How does a binder grip a surface with so few large side chains to hold? This site on a DNA-binding GntR family transcriptional regulator from Actinomycetes consists of a helix end, a short strand and loops rich in proline and glycine. It offers small nonpolar patches, scattered charges and backbone groups that must give up water to meet a partner.

Target sequence: MIEWRADLPRWQQVANIVRRRIESGEYPAGRMLTERALAEEFGVAYTTIRKATKWLREQGHIYTRPYLGSFVGPEPTDDDESSPANGSGEA

Starting binder, a nanobody: EVQLQASGGGLVQAGGSLRLSCAASRSGFSRYPMGWYRQAPGKQRELVASISSKGNTLYPDSVKGRFAISRDNAENTVYLQMNSLKPEDTAVYYCNTVTSSLQTFWGQGTQVTVSS

The predicted pose of the binder on its target:
Amino acid sequence: MIEWRADLPRWQQVANIVRRRIESGEYPAGRMLTERALAEEFGVAYTTIRKATKWLREQGHIYTRPYLGSFVGPEPTDDDESSPANGSGEA
Amino acid sequence: EVQLQASGGGLVQAGGSLRLSCAASRSGFSRYPMGWYRQAPGKQRELVASISSKGNTLYPDSVKGRFAISRDNAENTVYLQMNSLKPEDTAVYYCNTVTSSLQTFWGQGTQVTVSS
């Protein structure tokens, strides 16, 4: 159960909880974090989750891959994530 | 399934160094991120280093500059070099990984004790 503080935005409280889970290993490096699962757990709107994950991304705790979701960092450097330029297979 | 074996713990004087190892039991290890965590008695487990499949690293401020994580994909092993050790670093140290199927695997812990 979440006990919300009235004097702190809910998105910040979500972000703080998620950060602590990352720091404890409850959410280890490479763990996928979906907006749906977070919204269901915390009982908040998706826009609240998006504010929290935006902050976590800006702090370097998570990274986002289009069509896959957000993942606990550190972010792997990807030279060719969505392009076949690394091989002549599609070019 | 991945089995992880952490080793290299021991007793060391404050200011000293230790190197921990975490060996994985199967090939394909290079595709997975790895993390080192520690837990002291009565305290919450905490991240001390993590490394991506590409070698990018992350450290909390409490160990930044003192601890270094590295990986040797040919040996399926991740290392944690711990320098300038302090008594508050005393804990059981654990490694983990998350596979492409999003399952988390934890190794057995190795005890690190830093005496003043």

All structures and binding effects here are computational predictions, and none was measured. Numbering runs sequentially along each chain, without an antibody scheme. Every substitution is made in the binder and compared with the parent sequence, meaning the best design so far.

At the outset, the binder's framework meets target residues E23 to G25 and P28. Its CDR1 loop touches target A29, CDR2 lies along target P74 to T77, and CDR3 covers target P28, G30 and M32.

Does N to F at position 56, in CDR2, give better affinity than the parent sequence has?

Prediction: No, far poorer affinity. N56 rests against target P76 and hydrogen bonds to T77, including its backbone. With F there, no reliable binding arrangement emerges. A phenyl ring cannot replace the amide's hydrogen bonds, and its bulk may add to the problem.

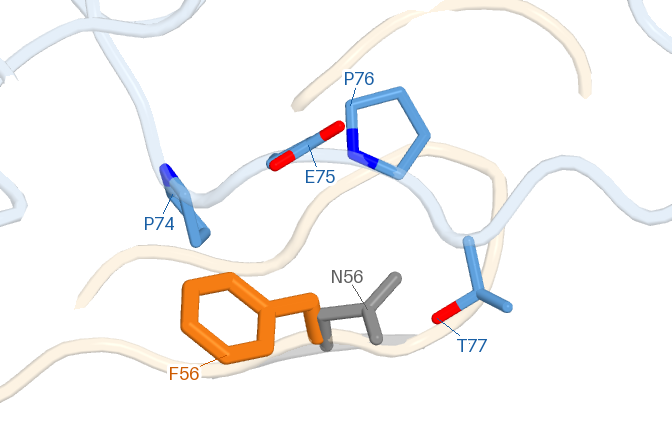
N to F at position 56, overlaid on the parent pose near target P74 to T77, with the old side chain gray, the new one orange and target residues blue. Here and below, any dashes link polar atoms that lie close in one sampled model; a bond that most other predictions lack is treated as absent in the text.

Suppose someone swaps K to F at position 54, also in CDR2. Is that an upgrade for binding?

Prediction: No, a large downgrade. K54 leans on target P76, whereas the F variant finds no convincing pose. Aromatic rings often pair well with proline, but a flexible, positive side chain probably suits the acidic stretch just beyond it better.

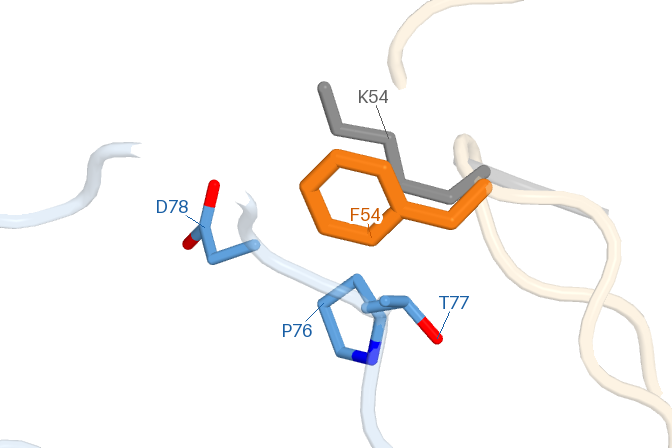
K to F at position 54, overlaid on the parent pose beside target P76, T77 and D78.

How does S to I at position 50, at the base of CDR2, affect binding?

Prediction: Favourably, binding improves. S50 only grazes target A29, G73 and P74, while the larger I packs against them, plausibly filling a small nonpolar gap. Elsewhere, binder P33 reaches target G30, K54 reaches T77, and Y37 hydrogen bonds to the A29 backbone, although binder Y37 and R45 let go of target S24. I50 joins the parent sequence.

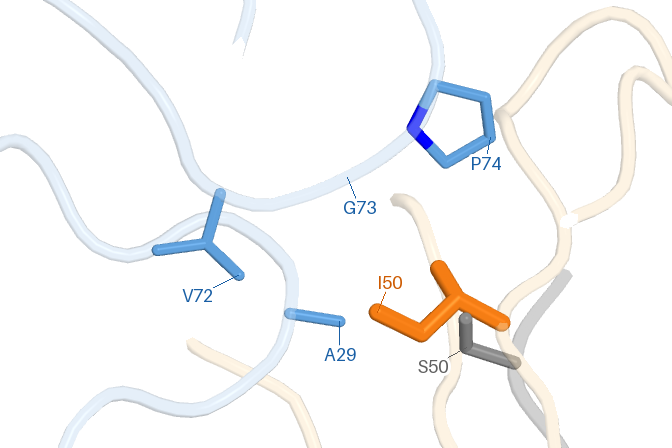
S to I at position 50, with target A29, V72, G73 and P74.

With I50 in place, does K to F at position 54 give better affinity?

Prediction: No, much poorer affinity. In this parent, K54 lies against target P76 and T77 and forms a salt bridge with D78. F cannot pair with that charge, and the model cannot place the binder with confidence. The same result on both backgrounds suggests a poor match for this spot.

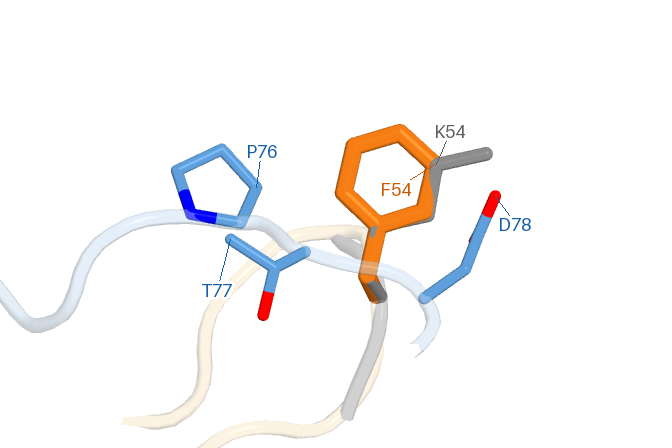
K to F at position 54, overlaid on the pose of the I50 parent near target P76 to D78.

Would swapping S to N at position 53, in CDR2, be an upgrade?

Prediction: No, a steep downgrade. Both side chains merely brush target P76, and neighbouring binder K54 loses its contact with target T77. So small a change in contacts does little to explain so large a drop.

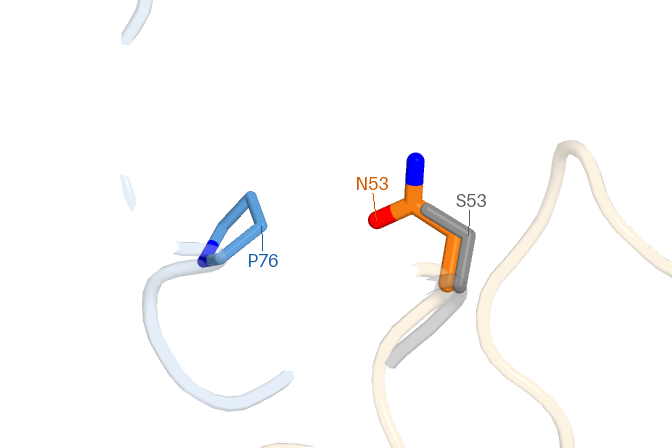
S to N at position 53 near target P76, with the old binder overlaid on the new pose.

What is the effect on binding of S to D at position 52 together with S to R at position 53?

Prediction: Very unfavourable, binding suffers badly. Binder S52 sits against target P76, with S53 at its fringe, and the variant has no dependable pose. Larger, charged groups may be hard to fit beside the proline ring, but this round cannot separate the two substitutions.

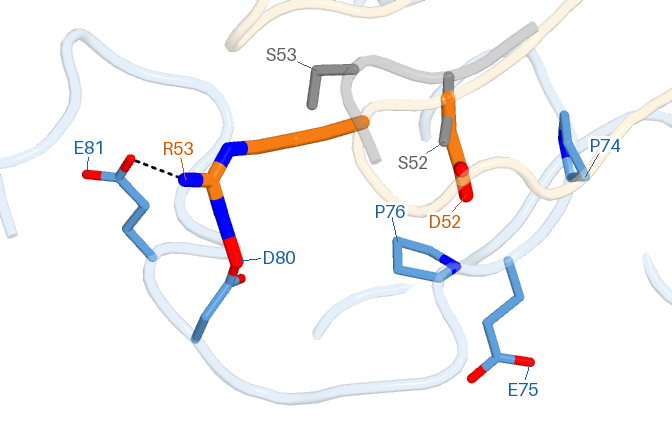
S to D at position 52 and S to R at position 53, with target P74 to P76, D80 and E81.

Do S to G at position 53 and N to S at position 56 together give better affinity?

Prediction: No, far poorer affinity. In the parent, S53 skims target P76, while N56 touches P74 and hydrogen bonds to T77. The variant settles into no trustworthy arrangement. Serine may be too short to reach T77, and glycine may loosen the loop; either could contribute.

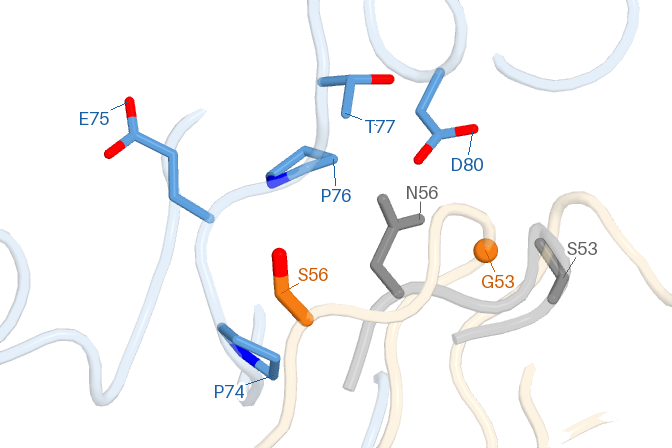
S to G at position 53 and N to S at position 56, with target P74 to T77 and D80.

Suppose I to S at position 50 is combined with L to N at position 102, in CDR3. Is that an upgrade?

Prediction: Yes, an upgrade. L102 has no stable contact in this parent, whereas N102 lies against target M32 and hydrogen bonds to its backbone. S50 gives up the packing on target A29, G73 and P74. Meanwhile binder Y37 and R45 regain target S24, and binder S52 picks up target P74 as N56 leaves it.

Both substitutions carry forward. The new parent differs from the starting binder only by N102, which points to the value of an amide beside the target's strand. It does not show that S is better than I at position 50.

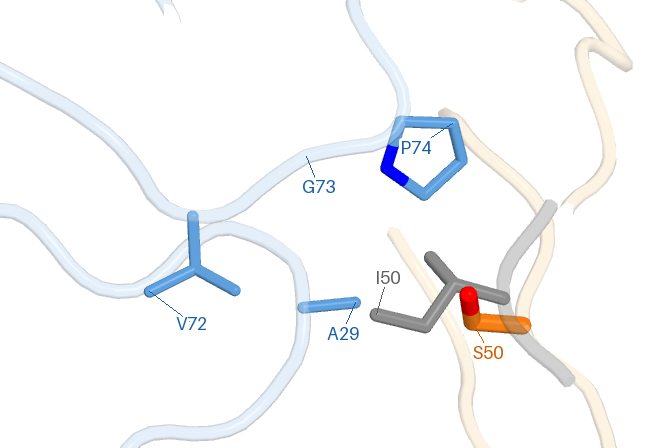
I to S at position 50, with target A29, V72, G73 and P74.

How is binding affected by N to D at position 56 plus T to R at position 57, both in CDR2?

Prediction: Unfavourably, and by a wide margin. N56 contacts target E75 and P76 and hydrogen bonds to T77, while binder T57 is barely within reach of target P74. The variant yields no credible pose. D lacks the amide's hydrogen bond donor and brings negative charge near an acidic loop, though R57 may share the responsibility.

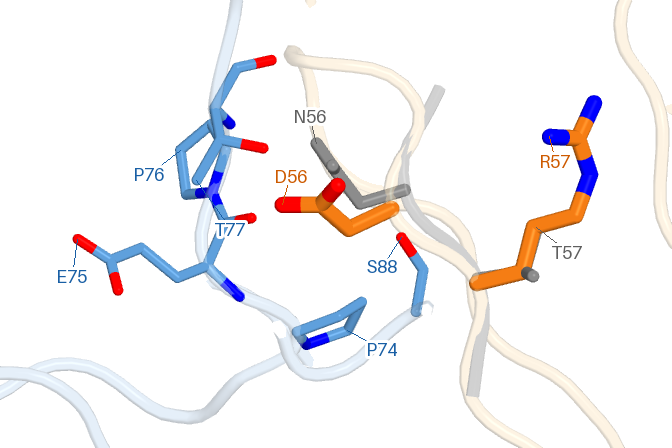
N to D at position 56 and T to R at position 57, overlaid on the parent pose near target P74 to T77.

Do N to T at position 96 and N to L at position 102, both in CDR3, give better affinity?

Prediction: No, much poorer affinity. N96 packs against target P28, which T96 hardly reaches. L102 still touches target M32 but cannot hydrogen bond to its backbone through the side chain. This fits the earlier case for N102, although the loss cannot be divided between the two positions.

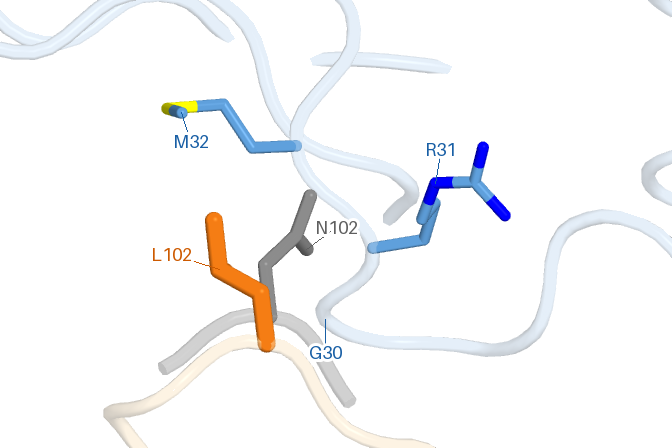
N to L at position 102, with target G30, R31 and M32.

Would K to H at position 54 be an upgrade for binding?

Prediction: No, a downgrade. H keeps the contact with target P76 but loses T77, and binder N56 trades its hydrogen bond to the T77 backbone for one to the E75 backbone. Like F, histidine is a ring that probably lacks lysine's reach and steady positive charge. Its polarity may be why it is better tolerated than F.

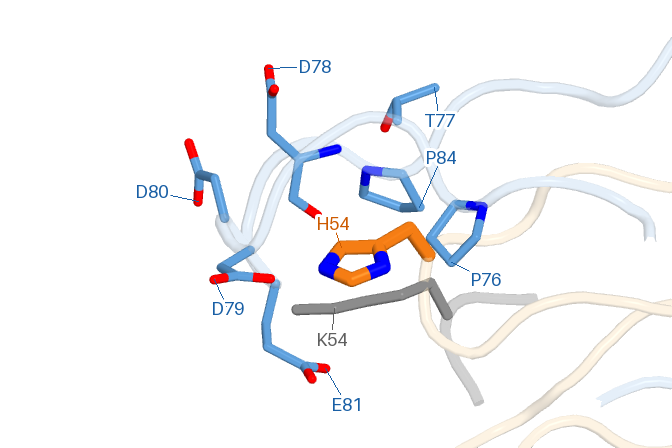
K to H at position 54, with target P76 to E81 and P84.

What does M to Y at position 34, in CDR1, do to binding?

Prediction: The effect is favourable, and binding improves. M34 only just touches target A29, Y34 makes no lasting target contact, and binder P33 loses target G30. The contacts do not explain the gain, though tyrosine might support the loop from within the nanobody. Y34 enters the parent sequence.

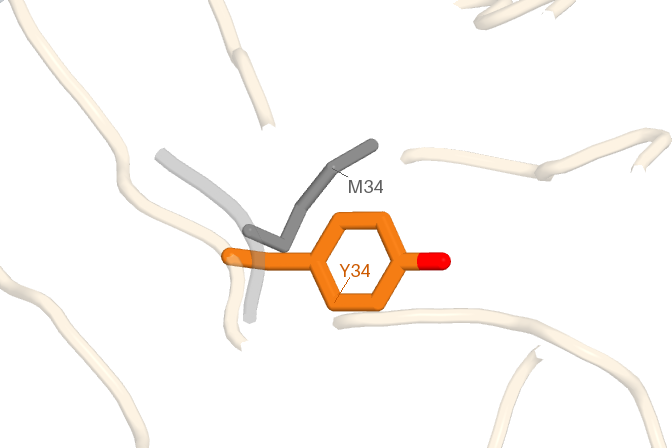
M to Y at position 34, with no target residue close enough to be drawn.

Does L to A at position 58, in CDR2, give better affinity?

Prediction: No, far poorer affinity. Both residues contact target P74, but a methyl group presumably covers much less of the ring than leucine does. Binder K54 also loses its salt bridge with target D78, and the renewed contact between binder P33 and target G30 evidently does not compensate.

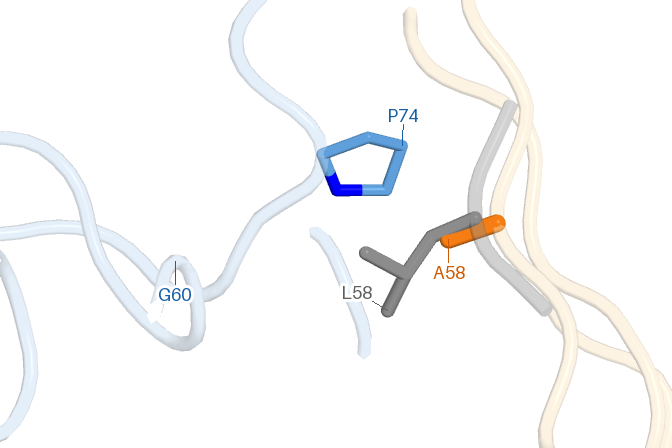
L to A at position 58, with target G60 and P74.

Suppose T to K at position 57 comes with T to I at position 104, in CDR3. Is that an upgrade?

Prediction: No, a major downgrade. Position 57 stays at the margin of target P74. T104 packs against target P28 and hydrogen bonds to the E26 backbone. I104 keeps P28 and adds target R31, which binder N102 also reaches, but the hydrogen bond is gone. The missing hydroxyl is a plausible cause, though K57 cannot be ruled out.

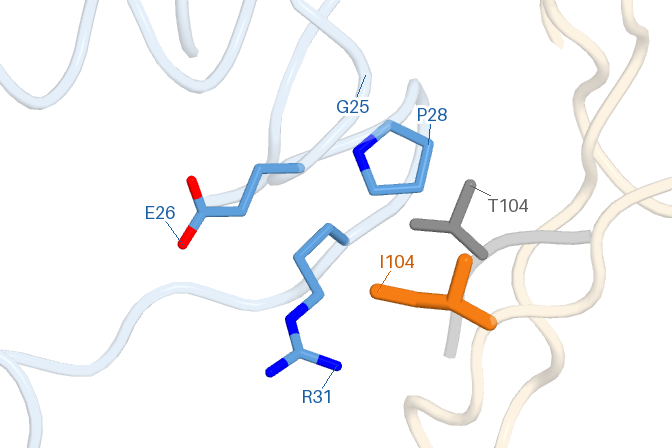
T to I at position 104, with target G25, E26, P28 and R31.

How does P to K at position 33, in CDR1, affect binding?

Prediction: Very unfavourably, binding suffers heavily. P33 sits against target A29, and with K the complex has no well-defined pose. A compact, rigid ring probably suits this small nonpolar spot better than a long side chain does.

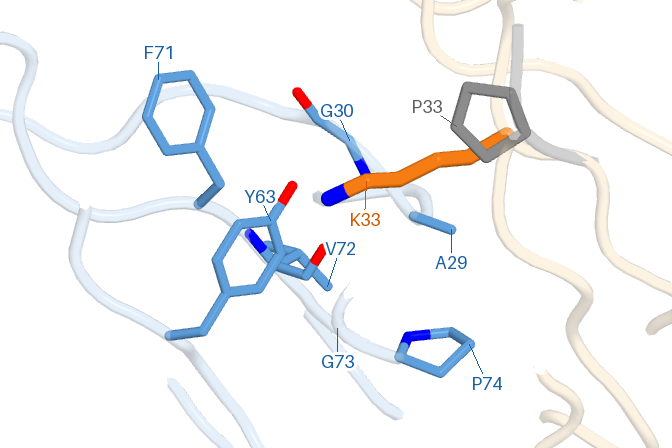
P to K at position 33, overlaid on the parent pose near target A29, G30 and F71 to P74.

Do P to M at position 33 and N to I at position 56 together give better affinity?

Prediction: No, much poorer affinity. The parent uses P33 against target A29 and N56 for hydrogen bonds to target T77, and the variant cannot be placed reliably. M may be too long, and the side chain of I cannot hydrogen bond. Each position has already proved sensitive alone, so neither can be singled out.

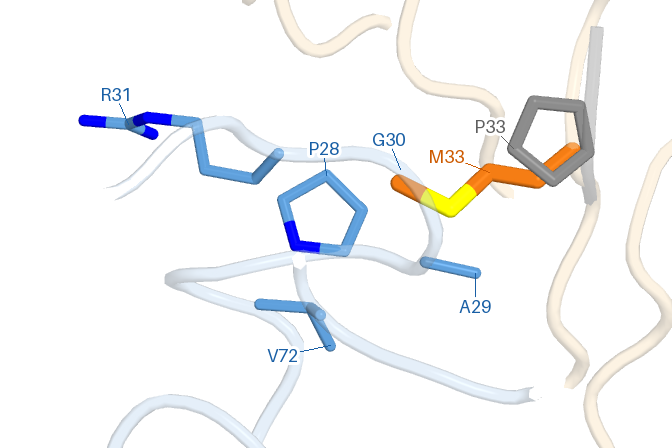
P to M at position 33, overlaid on the parent pose near target P28 to R31 and V72.

Which design comes out best overall?

It is the starting binder with M to Y at position 34 and L to N at position 102. Its interface is modelled with confidence, and it is predicted to bind far better than the start.

Final sequence: EVQLQASGGGLVQAGGSLRLSCAASRSGFSRYPYGWYRQAPGKQRELVASISSKGNTLYPDSVKGRFAISRDNAENTVYLQMNSLKPEDTAVYYCNTVTSSNQTFWGQGTQVTVSS

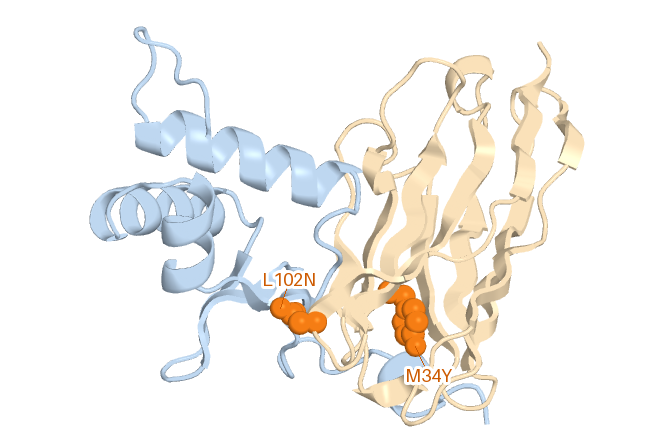
The whole final complex, with the target pale blue, the binder pale orange and side chains that differ from the start as orange spheres.

What does this target want from a binder?

The predictions favour short polar side chains that meet its backbone: binder N56 at target T77, N102 at M32, T104 at E26 and N96 at G25. They also favour a long, positive K54 near target D78, compact P33 against A29, L58 against P74, and small serines at binder positions 52 and 53. Several of these preferences, at positions 52, 96 and 104, rest only on paired substitutions. Y34 is favoured without a direct contact, and I50 helps on the starting background but is untested alongside N102.

Binder Y37, R45, L47 and W106 hold target E23 to G25, and V98 covers target P28, G30 and R31, though none of them is varied here. The predictions argue against rings at binder position 54, long side chains at 33, a trimmed side chain at 58, and trading hydrogen bonds to the target's backbone for nonpolar bulk.